Designing an antibody Fv against the DUF2693 domain-containing protein of Larkinella knui

Target sequence: MISTMKSQVMKLAALLRKAGSSLSDAVRRAWETIKLRAKLAKTDEKGMWIKFKKADGTIREALATRNIAVIPTEHRPKSGDVAGSIGITITYFDILCDGWRSFRADRLIFS

Starting Fv, numbered sequentially along each chain: VH: EVQLVESGGGLVQPGGSLRLSCAASGLTSDNYYMRWVRQAPGKGLEWVSLIYDPEHTYYADSVKGRFIISRHNSKNILYLQMNSLRAEDTAVYFCARTEIRTRPEVWGQGTAVTVSA VL: DIQLTQSPSFLSASVGDRVTITCRASQGISKFLAWYQQKPGRAPKLLIYAADKLQSGVPSRFSGSGSGTVFTLTISSLQPEDFATYYCQQRDDNTTTFGQGTKLEIK

A model of the two together, with the target as the first chain:
Amino acid sequence: MISTMKSQVMKLAALLRKAGSSLSDAVRRAWETIKLRAKLAKTDEKGMWIKFKKADGTIREALATRNIAVIPTEHRPKSGDVAGSIGITITYFDILCDGWRSFRADRLIFS
Amino acid sequence: EVQLVESGGGLVQPGGSLRLSCAASGLTSDNYYMRWVRQAPGKGLEWVSLIYDPEHTYYADSVKGRFIISRHNSKNILYLQMNSLRAEDTAVYFCARTEIRTRPEVWGQGTAVTVSA
Amino acid sequence: DIQLTQSPSFLSASVGDRVTITCRASQGISKFLAWYQQKPGRAPKLLIYAADKLQSGVPSRFSGSGSGTVFTLTISSLQPEDFATYYCQQRDDNTTTFGQGTKLEIK
């Protein structure tokens, strides 16, 4: 499990490097992204708070989940969704806004 | 069934303060968020404030810095502390509660606030 | 802030008519839009959420559509109890602003 996670981190870090991040920033962001995806998948029905910078530079605070069991059936993702396990796009269900959103891992705001 | 009852409305002078309450009765949970929405006489709906938890509260620009939304621990009571009241705050104030998982949305019938000299 | 403009502001119609109310957002809000019905002296009632999803207990003659900046509420066959004021509400951010309302009156 730890070695598989390191492999996913290295793959995502390479994508972030290609998108313009420094090596140290890309590795940090890849690690935080993999941890965030794991947390999002395992939230309870209350979800978890996340923070990121939108494309226009403003900040979004969102109450988020990817735990399919707590998402209403009509909002569940279609087949083939791998939850961005190797991509820089992070998708989540926005609990307060009642719909799916996405943002880029290079825009994630930590802590 | 969940019911919401607002209270605390009344007549107040400009610059004064009021605290509105919204009490939930019936089956309740701690997985919900709440809002205050107001409606001036003959006017449309205006969102006022939203609370999920003490760290995540939001306000309309028109009330920011004057109104404080809060919840009483363990009593299922929502508050709106309204300070520095102005004539344009005159409205019926509704509270609304949305259960996050199941999506039922419940509204109170409102409490009237009149700000007049 | 996200502004919502409804059209028309007033609508006169007969029982059995098909009516359509439009809501236009000042910026893209994806499908994060709700529709409410309000009768005089009453609290608002949620009809539609997420642009096109019917709230539990709402008659199927109500439907919603749209995404981005333009949204519609449609009542396929108007009933006497449908004469009310209708509001759209954006839920794209936590400020959740309302449109100015559309009053639907009996012709």

Every structure and binding outcome described here is a computational prediction, not a measurement.

Step 1. What does light N94D, in CDR-L3, do to the starting design?
Prediction: The substitution is predicted to be neutral. Asn94 only grazes target Glu61 and Leu96, and aspartate makes no lasting contact, so there is probably little to lose. The starting design remains the running best.

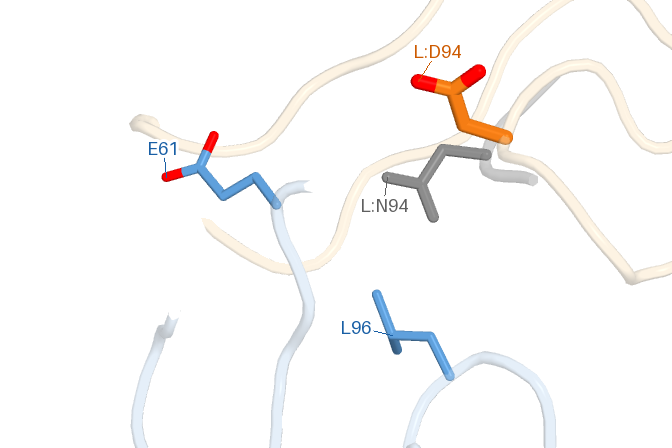
Light N94D with target Glu61 and Leu96, showing the old side chain in gray, the new one in orange and target residues in blue. The close-ups each come from a single predicted structure, whose polar contacts are dashed; the description keeps to bonds found in a majority of the models.

Step 2. How does heavy N31R, in CDR-H1, fare?
Prediction: Affinity is expected to stay about the same. Asn31 hydrogen-bonds to the backbone of target Glu45 and rests against Glu45 and Lys46. Arginine touches only Glu45 and forms a salt bridge with it, apparently an even trade. Asn31 stays.

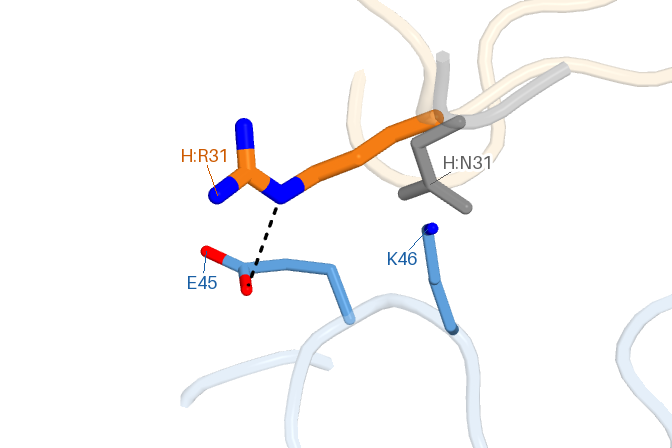
Heavy N31R with target Glu45 and Lys46.

Step 3. What follows from heavy Y58A, in CDR-H2?
Prediction: It is level with the running best by the score and is not kept. Tyr58 merely brushes target Trp49 and Glu61, and alanine holds neither, suggesting that the ring contributes little.

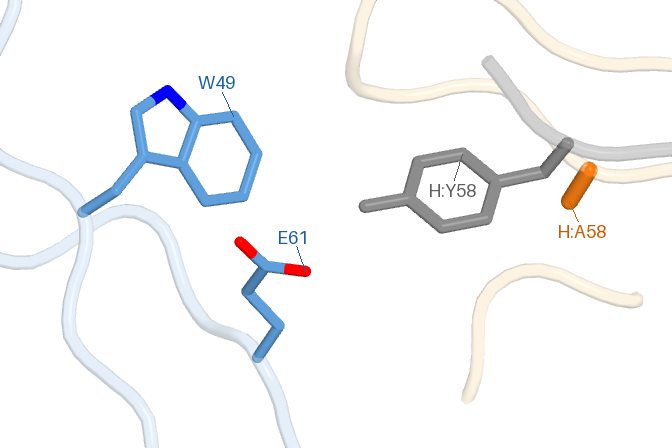
Heavy Y58A with target Trp49 and Glu61.

Step 4. What is the effect of heavy N31Y?
Prediction: A neutral result is predicted, so Asn31 remains. Tyrosine still lies against target Glu45 and Lys46 but lacks the backbone hydrogen bond, and heavy Asp30 loses its salt bridge to target Lys46. Neither polar contact seems essential.

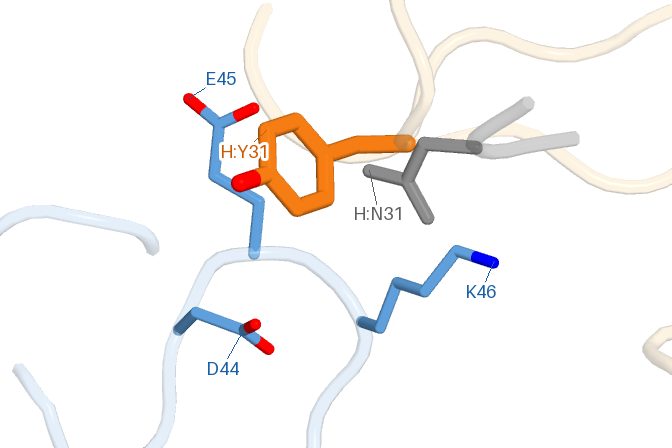
Heavy N31Y with target Asp44, Glu45 and Lys46.

Step 5. How does light N94Y compare with the running best?
Prediction: It is expected to enhance affinity and becomes the running best. Where asparagine hardly reached the target, tyrosine packs against target Trp49, Leu96 and Cys97 and hydrogen-bonds to target Asp94 and the backbone of target Leu63. Heavy Ile100 also gains contact with target Leu96. Covering this largely hydrophobic patch plausibly outweighs two other shifts: heavy Asn31 stops packing against target Glu45, and heavy Arg101 comes near the like-charged target Arg76.

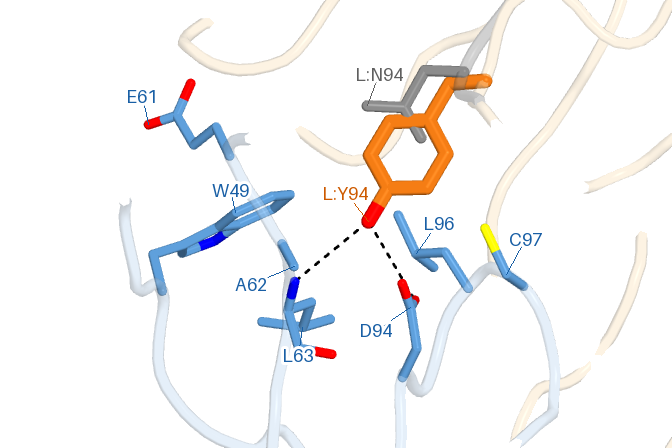
Light N94Y with target Trp49, Glu61, Ala62, Leu63, Asp94, Leu96 and Cys97.

Step 6. With light Tyr94 in place, what does heavy Y58W do?
Prediction: It is predicted to be neutral and is set aside. The larger ring turns a glancing contact with target Trp49 into real packing, but light Tyr94 loses its hold on target Trp49 and the Leu63 backbone. Gain and loss may cancel.

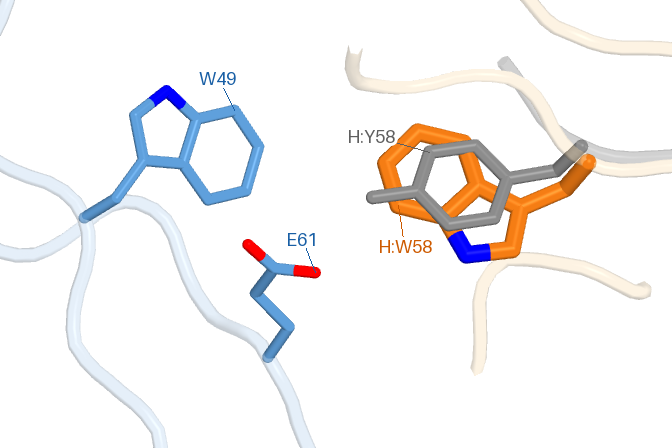
Heavy Y58W with target Trp49 and Glu61.

Step 7. What comes of light F32Q, in CDR-L1?
Prediction: This substitution is predicted to be deleterious, and Phe32 is retained. The ring lies against target Cys97, Gly99 and Arg101, whereas glutamine offers only a hydrogen bond to the Cys97 backbone. A flat ring probably covers this surface better than a flexible amide, although heavy His56 also loses a hydrogen bond to target Glu61.

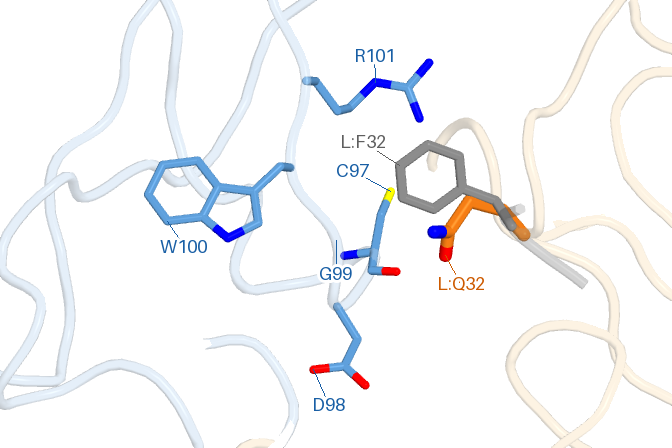
Light F32Q with target Cys97, Asp98, Gly99, Trp100 and Arg101.

Step 8. How does light A50G, in CDR-L2, fare?
Prediction: Little change in affinity is expected, and Ala50 stays. Its methyl group only skims target His75 and Asp98, and glycine has no stable contact. Elsewhere, heavy Arg101 leaves target Arg76 for a salt bridge with target Glu45, and heavy Tyr52 bonds to the target Lys46 backbone. Heavy Ile100 releases target Leu96, which may offset these gains.

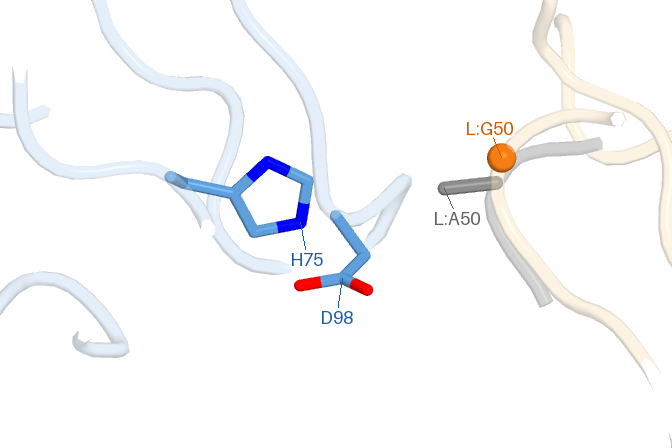
Light A50G with target His75 and Asp98.

Step 9. What is the effect of heavy H56N, in CDR-H2?
Prediction: The variant is inferior by the score and is discarded. Histidine packs against target Trp49 and hydrogen-bonds to target Glu61, while asparagine keeps only the packing, perhaps because it is shorter. Light Tyr94 also loses its bond to the target Leu63 backbone, but that loss was tolerated in step 6, making the Glu61 bond the likelier cause.

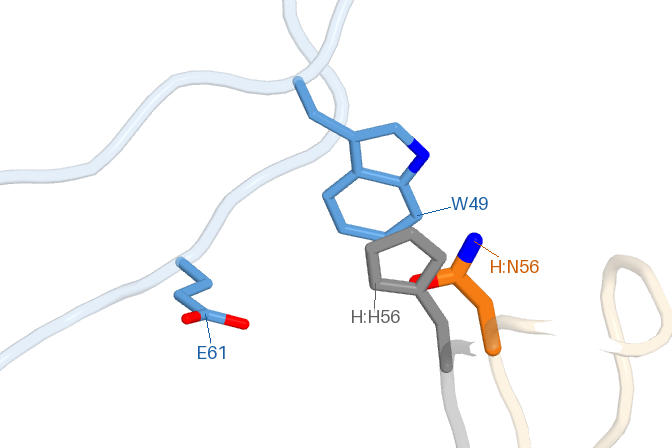
Heavy H56N with target Trp49 and Glu61.

Step 10. What follows from light K53L, in CDR-L2?
Prediction: The predicted effect is neutral, leaving Lys53 in place. Both side chains rest against Glu74 and His75 in a target helix, which suggests that lysine's hydrocarbon stem matters more here than its charge.

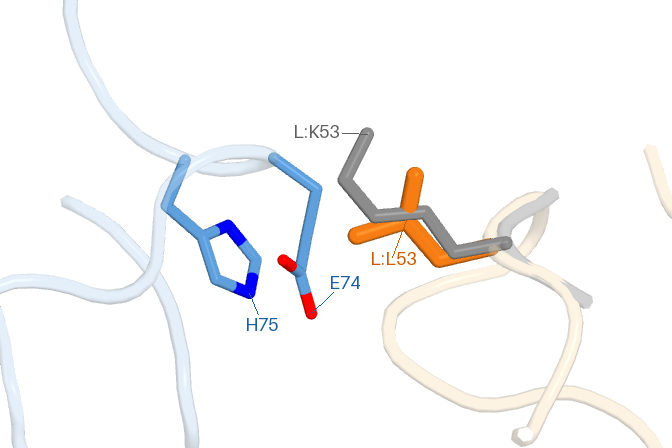
Light K53L with target Glu74 and His75.

Step 11. How does heavy D30E, in CDR-H1, compare?
Prediction: It roughly ties with the running best by the score and is not adopted. Aspartate forms a salt bridge with target Lys46, while the longer glutamate scarcely meets that residue. As in step 4, the bridge appears dispensable.

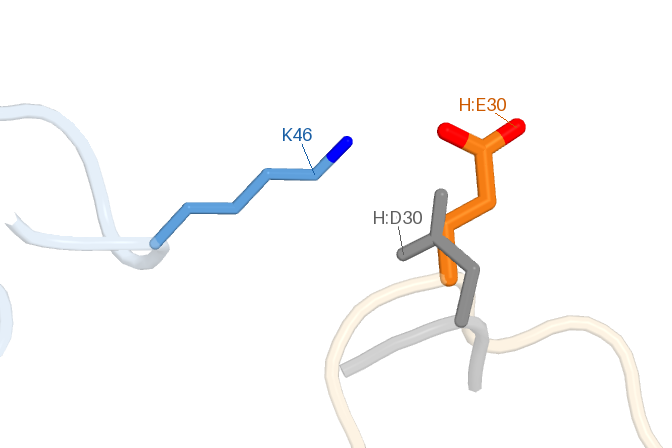
Heavy D30E with target Lys46.

Step 12. What does light Y94V do?
Prediction: Affinity is expected to be about unchanged, and Tyr94 stays. Valine gives up tyrosine's hydrogen bonds and retains only the packing against target Leu96. Heavy Ile100 loses that leucine and light Asp92 loses a salt bridge to target Arg60, while light Tyr49 gains packing against target Glu74. That valine suffices suggests that hydrophobic contact with Leu96 is much of what position 94 provides.

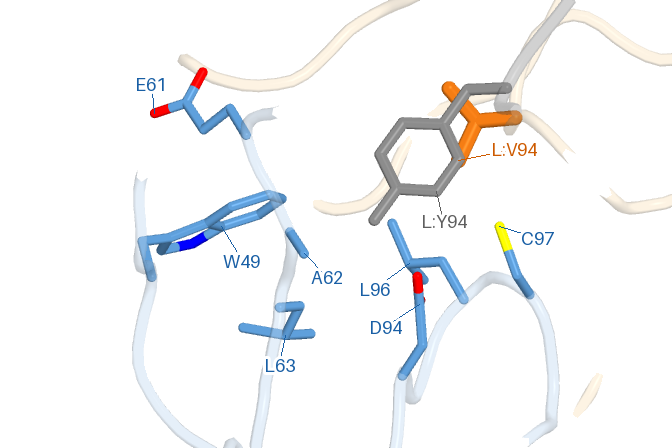
Light Y94V with target Trp49, Glu61, Ala62, Leu63, Asp94, Leu96 and Cys97.

Step 13. What comes of light Y49T, in the framework?
Prediction: The substitution is predicted to be neutral and is not carried forward. Tyrosine hydrogen-bonds to target Glu74 and leans on target Asp98, whereas threonine just brushes Asp98. Heavy Ile100 loses target Leu96, but heavy Arg101 moves away from target Arg76, and relief of that repulsion may compensate.

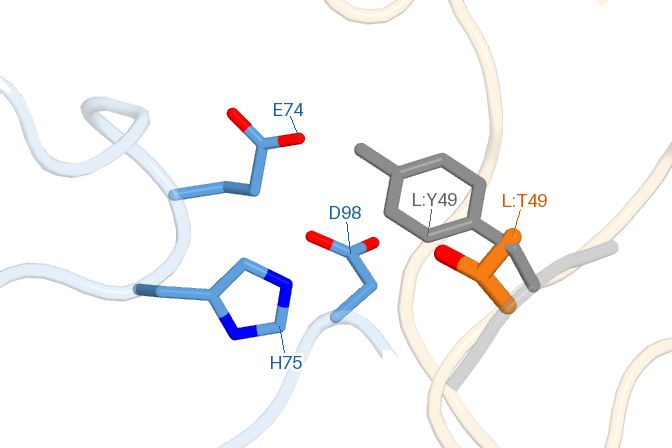
Light Y49T with target Glu74, His75 and Asp98.

Step 14. How does light Y94G fare?
Prediction: It is expected to reduce affinity, so Tyr94 is kept. Glycine retains none of tyrosine's contacts, and heavy Ile100 again lets go of target Leu96. Light Tyr49 gains target His75 and heavy Arg101 leaves target Arg76, evidently without making up the loss. The contrast with valine points to the missing hydrophobic side chain, though glycine may also loosen the loop.

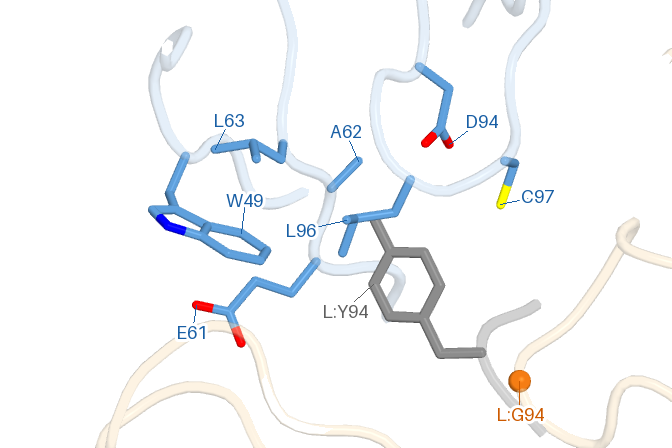
Light Y94G with target Trp49, Glu61, Ala62, Leu63, Asp94, Leu96 and Cys97.

Step 15. What is the effect of light T95V, in CDR-L3?
Prediction: It is predicted to be beneficial and becomes the running best. Neither threonine nor valine makes sustained contact with the target. However, neighbouring light Tyr94 adds packing against target Ala62 and Asp94, while light Asp92 loses its salt bridge to target Arg60. The gain is presumably indirect, with valine helping the loop seat the tyrosine.

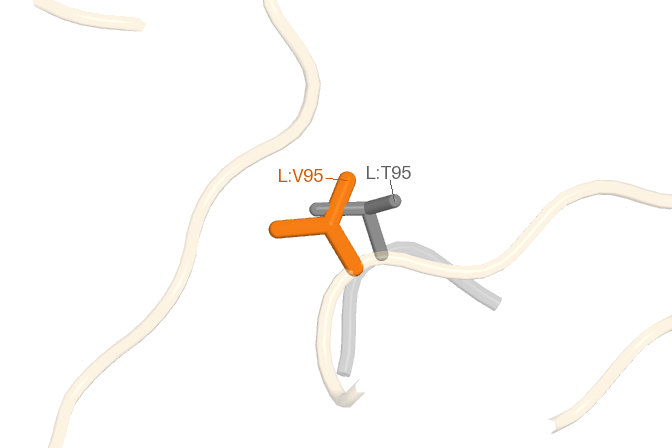
Light T95V, with no target residue close enough to be drawn.

Step 16. With light Tyr94 and Val95 in place, what does heavy N31G do?
Prediction: The outcome is predicted to be neutral, and Asn31 stays. Glycine gives up the bond to the target Glu45 backbone and only grazes Glu45 and Lys46. Heavy Asp30 loses its salt bridge, and heavy Tyr52 and Ile100 lose target Leu96. In possible compensation, heavy Tyr52 bonds to the target Lys46 backbone and light Tyr49 packs against target Glu74.

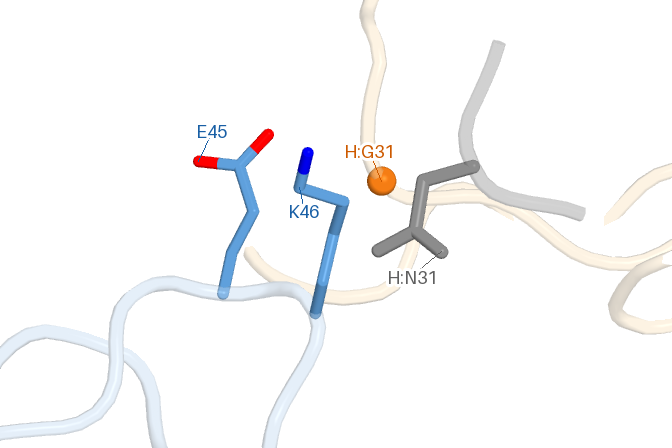
Heavy N31G with target Glu45 and Lys46.

The best design overall carries light N94Y and T95V. It is far superior to the start by the score, and its interface is predicted with moderate confidence.

Final Fv: VH: EVQLVESGGGLVQPGGSLRLSCAASGLTSDNYYMRWVRQAPGKGLEWVSLIYDPEHTYYADSVKGRFIISRHNSKNILYLQMNSLRAEDTAVYFCARTEIRTRPEVWGQGTAVTVSA VL: DIQLTQSPSFLSASVGDRVTITCRASQGISKFLAWYQQKPGRAPKLLIYAADKLQSGVPSRFSGSGSGTVFTLTISSLQPEDFATYYCQQRDDYVTTFGQGTKLEIK

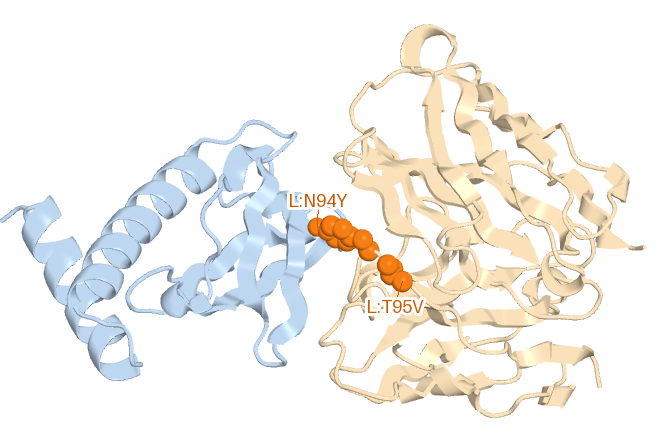
The final complex, with the target in pale blue, the binder in pale orange and side chains that differ from the start as orange spheres.

Against this target, the predictions favor covering the patch around its Trp49, Leu96 and Cys97. Light 94 does best with a side chain capable of hydrophobic packing, tyrosine or valine, and valine at light 95 appears to support the tyrosine. They also favor phenylalanine at light 32, over target Cys97, Gly99 and Arg101, and histidine at heavy 56, between target Trp49 and Glu61. Glycine at light 94, glutamine at light 32 and asparagine at heavy 56 are the choices to avoid.

Other modelled contacts were never tested by substitution. Heavy Tyr33, Tyr52 and Ile100 surround target Leu96, heavy Arg103 pairs with target Glu74 and Asp98, and light Asp92 pairs with target Arg101. Heavy 30, 31 and 58 and light 49, 50 and 53 tolerate the substitutions tried, with no predicted gain from any of them.